A tryptophan near the amino terminus marks this site on a Streptomyces polymorphic toxin type 24 domain-containing protein. The starting nanobody surrounds it with side chains from CDR1, CDR3 and the framework. Nothing here is measured in the laboratory: structures and binding effects alike are computed.

Target: MPWCGIDLSSATPHSGRFPNSAKPNEVLVRGKHDGSVTAYAVYDDQGLPIKRVDVDPDSKPHGGVPAPHVLETTRNVNPKTGQTFLTWKKMPRPARPDELPQ

Starting binder, numbered sequentially rather than by an antibody scheme: QVQLQESGGGLVQAGGSLRLSCAASGTDIRNYFAGWYRQAPGKERELVASILTSGIPFYADSVKGRFTISRDNAKNTVYLQMNSLKPEDTAVYYCAVRERVKYYEKTRDDYWGQGTQVTVSS

Predicted structure:
Amino acid sequence: MPWCGIDLSSATPHSGRFPNSAKPNEVLVRGKHDGSVTAYAVYDDQGLPIKRVDVDPDSKPHGGVPAPHVLETTRNVNPKTGQTFLTWKKMPRPARPDELPQ
Amino acid sequence: QVQLQESGGGLVQAGGSLRLSCAASGTDIRNYFAGWYRQAPGKERELVASILTSGIPFYADSVKGRFTISRDNAKNTVYLQMNSLKPEDTAVYYCAVRERVKYYEKTRDDYWGQGTQVTVSS
């Protein structure tokens, strides 16, 4: 039976700044002592970040967009080397209900 | 022992309104996120509306603008206000709650009501 929101029970607890790379398909989650989630980060099948979701309503707004909000990456290819680089989008967007922790 | 008791279903004409209530006992619903599901004969059960522990609601596209989910923590009760009802809304409506997942825990409990019939005549 589907439920709204993301099920983070399989996510890996993480403290501090989310890294620029992680294991393939990893979801890292950060929270308060009481177990509530404050943020999580999603990584692609190459271990590169796709997005960071800030869920704590007391978090600092980005570009006037209050939490819960999503910071997303854009994929770029260096034409000289062929390497994939990520750029974080400057403007976050509001989180969708299905992106919020259950 | 957590129990959910639904009420407010019944027969109503198209265009009418109903308010469903889901009273919880044995727990404090502030620690759960809640939802209303419905199942029409021969169809799969579908999510109608949910309300996260943060208070943020979600609605299925078919009910947006017509239905409102709310929670009264003092009464330990979740509501579904259904306005502008259509024959297509005819179904058994179920209240459900799911324990909030702590980020370091792997398991949680779900609880379901018995269902309440809503019938919308044309």

The first variant combines L52E in CDR2 with K102Q and D110W in CDR3, replacing residues that touch target L100, G35 and W3, respectively. Introduced into the binder, these edits compromise predicted affinity. No reliable bound arrangement emerges; a charge beside the target's leucine may be costly, but the edits cannot be separated. The starting design remains the parent sequence, the best so far and the basis for the next variant.

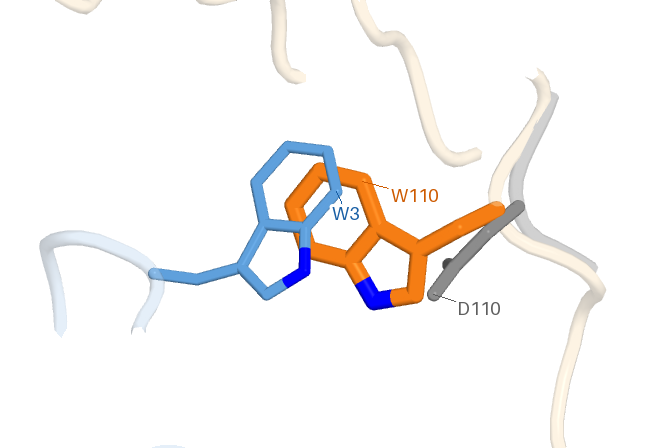
D110W beside target W3, overlaid on the parent's pose, with the old side chain gray, the new one orange and target residues blue. Throughout, dashed lines are the polar contacts of just the one model drawn; the discussion ignores those that don't recur across predictions.

L52F alone changes the leucine resting against target L100. After this edit, predicted affinity is higher, and the variant becomes the parent sequence. The phenylalanine keeps that contact and reaches target C4, G5 and P97, while binder F33 also meets C4. The broad ring probably covers a largely nonpolar patch where the two ends of the target chain come together.

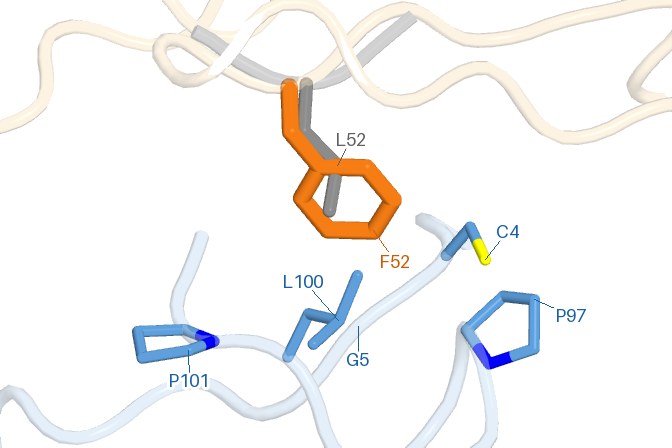
L52F among target C4, G5, P97 and L100.

F52M exchanges that ring for a flexible chain, and R108G removes a CDR3 arginine that forms a salt bridge with target D7 and a hydrogen bond with target Q102. In this variant, the interaction is predicted to be strongly disfavoured. Its placement is uncertain, and either loss could be responsible.

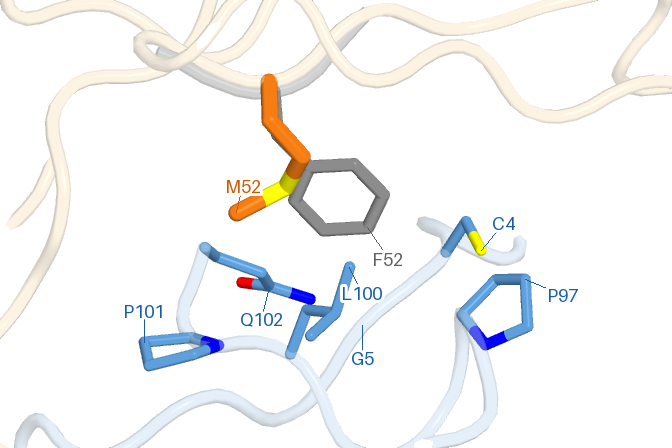
F52M overlaid on the parent's pose, near target C4, G5, P97 and L100.

The next variant joins F33H in CDR1 to F52I and I56W in CDR2. Binder F33 lies against target W3, C4 and Q102, F52 covers its patch, and I56 touches target P68 and L100. This binder is expected to engage far less tightly than the parent sequence. With no dependable structure, the loss cannot be traced to one edit.

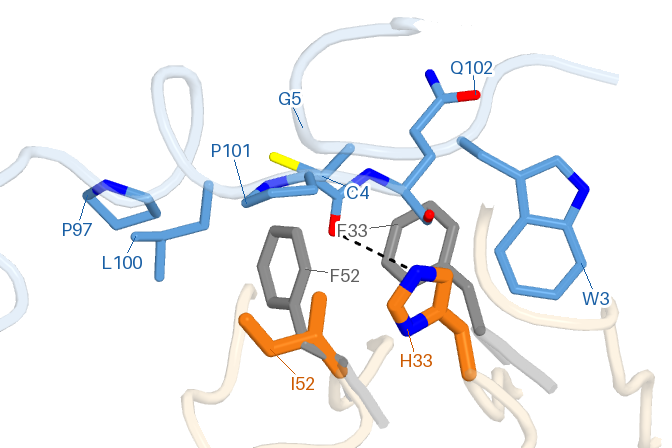
F33H and F52I near target W3, C4, P97 and L100.

F33N, Y103L and D110E come together. Binder F33 and D110 both touch target W3, while Y103 in CDR3 spans target P13, V29, R30, G31 and G35. Adding these edits should make binding much tighter, and all three enter the parent sequence. N33 still touches the tryptophan, and E110 now hydrogen-bonds to it, perhaps because the longer acid reaches the indole NH. L103 keeps target V29, G31 and the backbone hydrogen bond to G35, while binder Y104 takes over the P13 contact. The gain belongs to the combination.

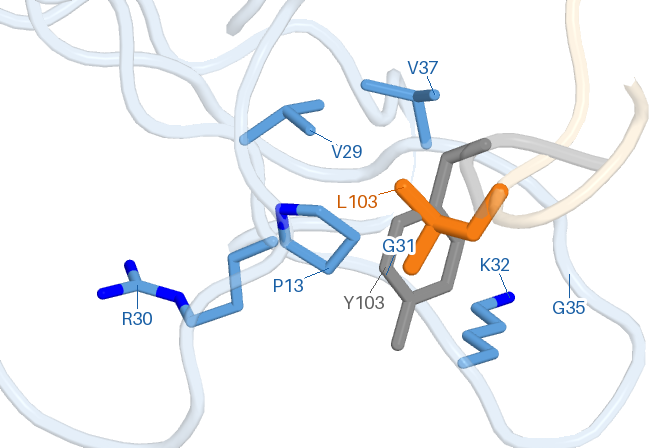
Y103L beside target P13, V29, G31 and G35.

F52M, A96M and L103M put methionine in place of residues touching the target's C4 patch, W3 and V29, respectively. Together they give a severely compromised predicted affinity. No trustworthy complex is obtained, so crowding of the tryptophan and loss of the phenyl ring are only possible explanations.

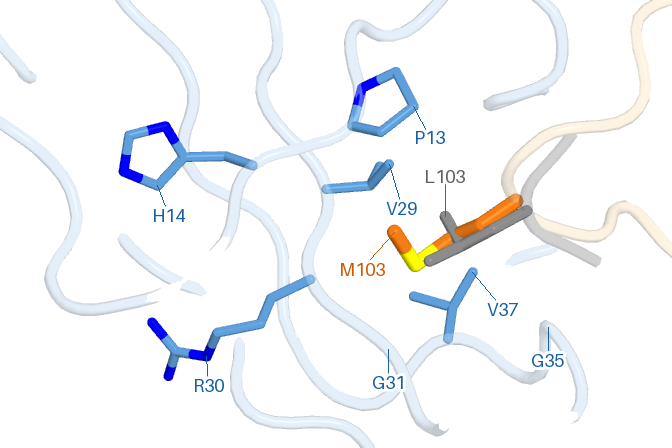
L103M near target P13, V29, G31 and G35.

F52I now appears alone, replacing the ring on target C4, G5, P97 and L100. After this edit, computed affinity is much lower. Isoleucine reaches only L100, as the original leucine does, and a new salt bridge from binder R98 to target D7 does not compensate. The patch seems to need the ring's reach as well as its hydrophobicity.

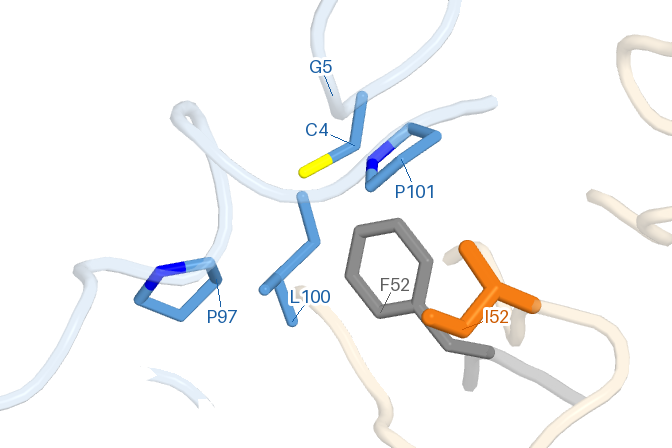
F52I among target C4, G5, P97 and L100.

R98K and K102R swap two basic residues in CDR3. Binder R98 lies on target W3 and hydrogen-bonds to target Q102, while binder K102 touches target G35. Under this variant, the modelled interaction is favoured, and both edits are carried forward. K98 stays on the tryptophan but gives up the hydrogen bond; R102 keeps its contact and gains a bond to the backbone of target D34. Arginine's longer reach may help there, although neither edit is tested alone.

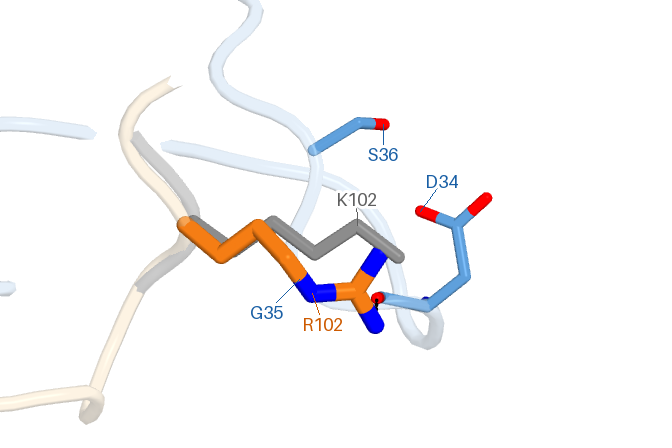
K102R beside target D34, G35 and S36.

L103H places a polar ring where leucine meets target V29, G31 and G35. The binder bearing it is predicted to engage far less tightly than the parent sequence. Histidine retains those contacts, touches target R30 and bonds to the backbone of target K32, but binder R102 and E110 lose their hydrogen bonds to D34 and W3. The local gain may come at the price of a poorer fit along CDR3.

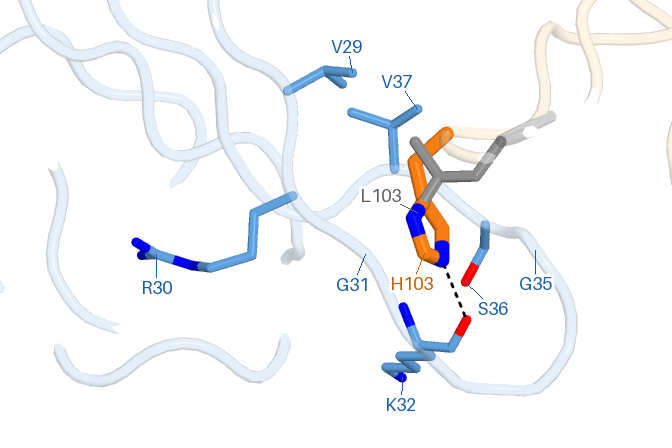
L103H near target V29, G31, K32 and G35.

A34P alters a CDR1 alanine that only grazes target W3. Adding it should make binding much weaker. The proline holds no lasting contact, and neighbouring N33 leaves the tryptophan and bonds to the backbone of target P101. Proline's restricted backbone and missing amide hydrogen plausibly distort this segment.

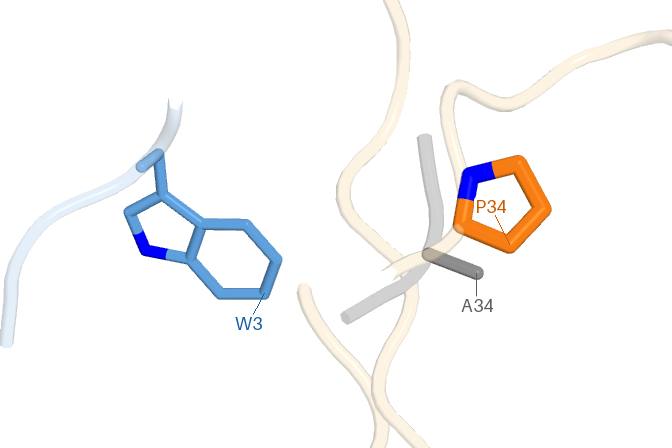
A34P near target W3.

R102Y and R108L replace two arginines, the first bonded to the backbone of target D34, the second to target D7 and Q102. Introduced together, they sharply reduce predicted affinity. Y102 merely rests on target G35, and L108 finds no consistent partner. Removing positive charges and their bonds near two target aspartates is a likely cause, though each edit's share is unknown.

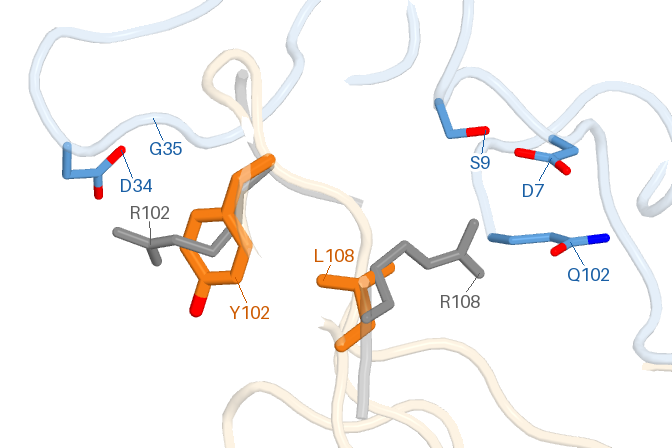
R102Y and R108L with target D7, D34, G35 and Q102.

V97I enlarges a CDR3 residue at the fringe of target W3. After the edit, predicted affinity is about the same, and the parent sequence keeps valine. Isoleucine is equally peripheral, which probably explains the indifference.

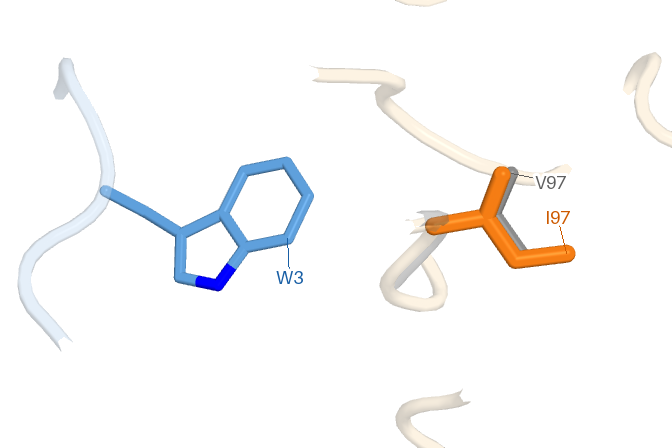
V97I near target W3.

G35Q adds a side chain to the binder's own G35, a CDR1 residue that scarcely meets target W3. In this variant, interaction is expected to be strongly disfavoured. Glutamine now lies against the tryptophan, but binder Y37 loses contact with it, and R108 loses its bonds to target D7 and Q102. Glycine may leave room that the target needs to seat properly.

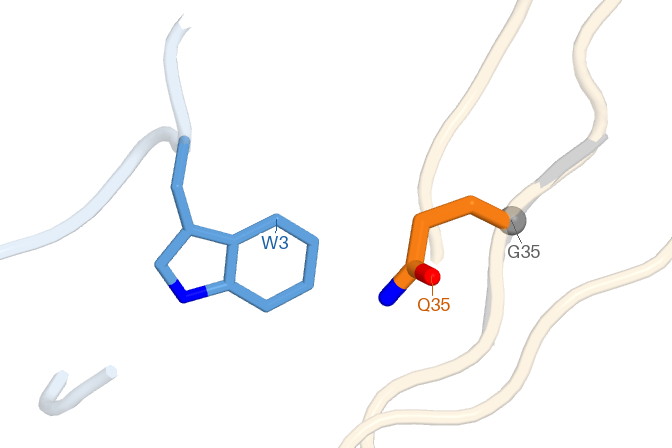
G35Q beside target W3, with the parent binder overlaid on the variant's pose.

N33S shortens a residue touching target W3, while Y104E puts an acid in place of the ring on target P13. This binder is modelled to engage much less tightly than the parent sequence. Serine only brushes the tryptophan, and glutamate still meets the proline. Thinner cover of W3 or a charge against a nonpolar ring could each contribute.

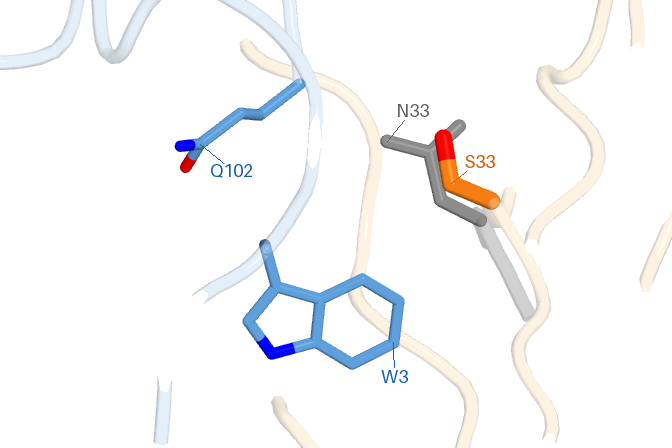
N33S near target W3 and Q102.

V101M, L103H and R108H all fall in CDR3. Binder V101 touches target L8 and pairs backbones with target Q102, L103 meets the V29 surface, and R108 pairs with D7. Adding these edits should make binding far weaker. The bound geometry is too uncertain to interpret, although L103H is already unfavourable alone.

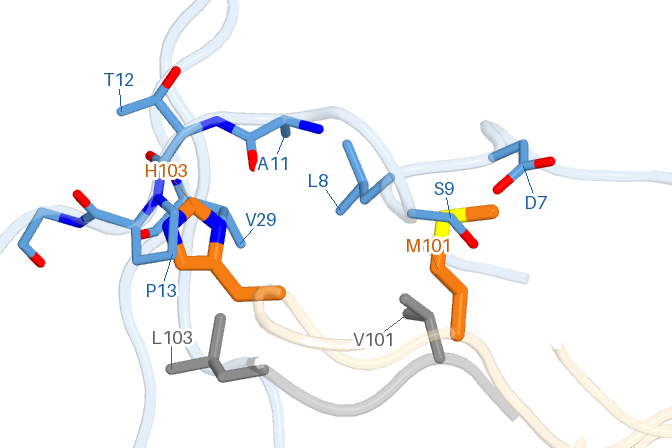
V101M and L103H overlaid on the parent's pose, near target L8, P13 and V29.

F58V trims a CDR2 ring that touches target C4 and P97. Introduced into the binder, it leaves predicted affinity roughly conserved, and the parent sequence stands. Valine keeps both contacts, suggesting that a smaller nonpolar group suffices here.

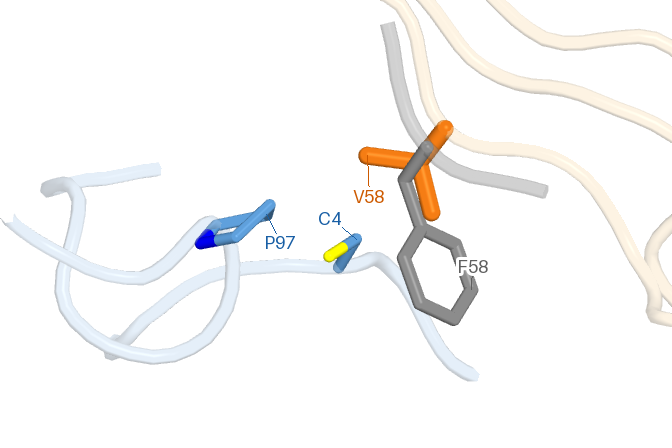
F58V beside target C4 and P97.

The best design overall carries F33N, L52F, R98K, K102R, Y103L and D110E. Its interface is modelled with confidence, and its predicted binding is far better than that of the starting nanobody.

Final binder: QVQLQESGGGLVQAGGSLRLSCAASGTDIRNYNAGWYRQAPGKERELVASIFTSGIPFYADSVKGRFTISRDNAKNTVYLQMNSLKPEDTAVYYCAVKERVRLYEKTRDEYWGQGTQVTVSS

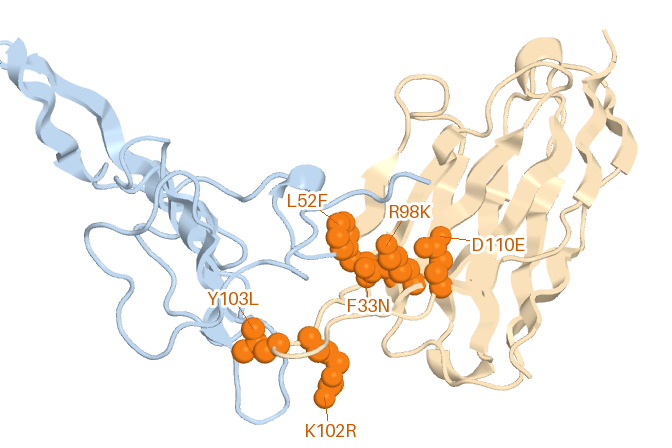
The final complex, with the target pale blue, the binder pale orange and side chains that differ from the start as orange spheres.

The predictions favour a binder that surrounds target W3 without crowding it. Binder N33, Y37, A96 and K98 line that site, E110 supplies a hydrogen bond, and framework R45 and W112 rest on nearby target M1. The clearest single preference is for phenylalanine at binder position 52, spanning target C4, G5, P97 and L100. Along CDR3, the favoured combination has leucine at 103 against target V29 and G31, tyrosine at 104 on P13, and arginines at 102 and 108 for the target's D34 backbone and D7 carboxylate, though much of this evidence comes from grouped edits.

Binder positions 58 and 97 tolerate the nonpolar replacements tried. The predictions argue against a smaller aliphatic residue at 52, proline at 34, glutamine in place of the glycine at 35, histidine at 103 and combinations that remove R108. They also caution against gaining a local contact at the expense of established bonds elsewhere in the interface.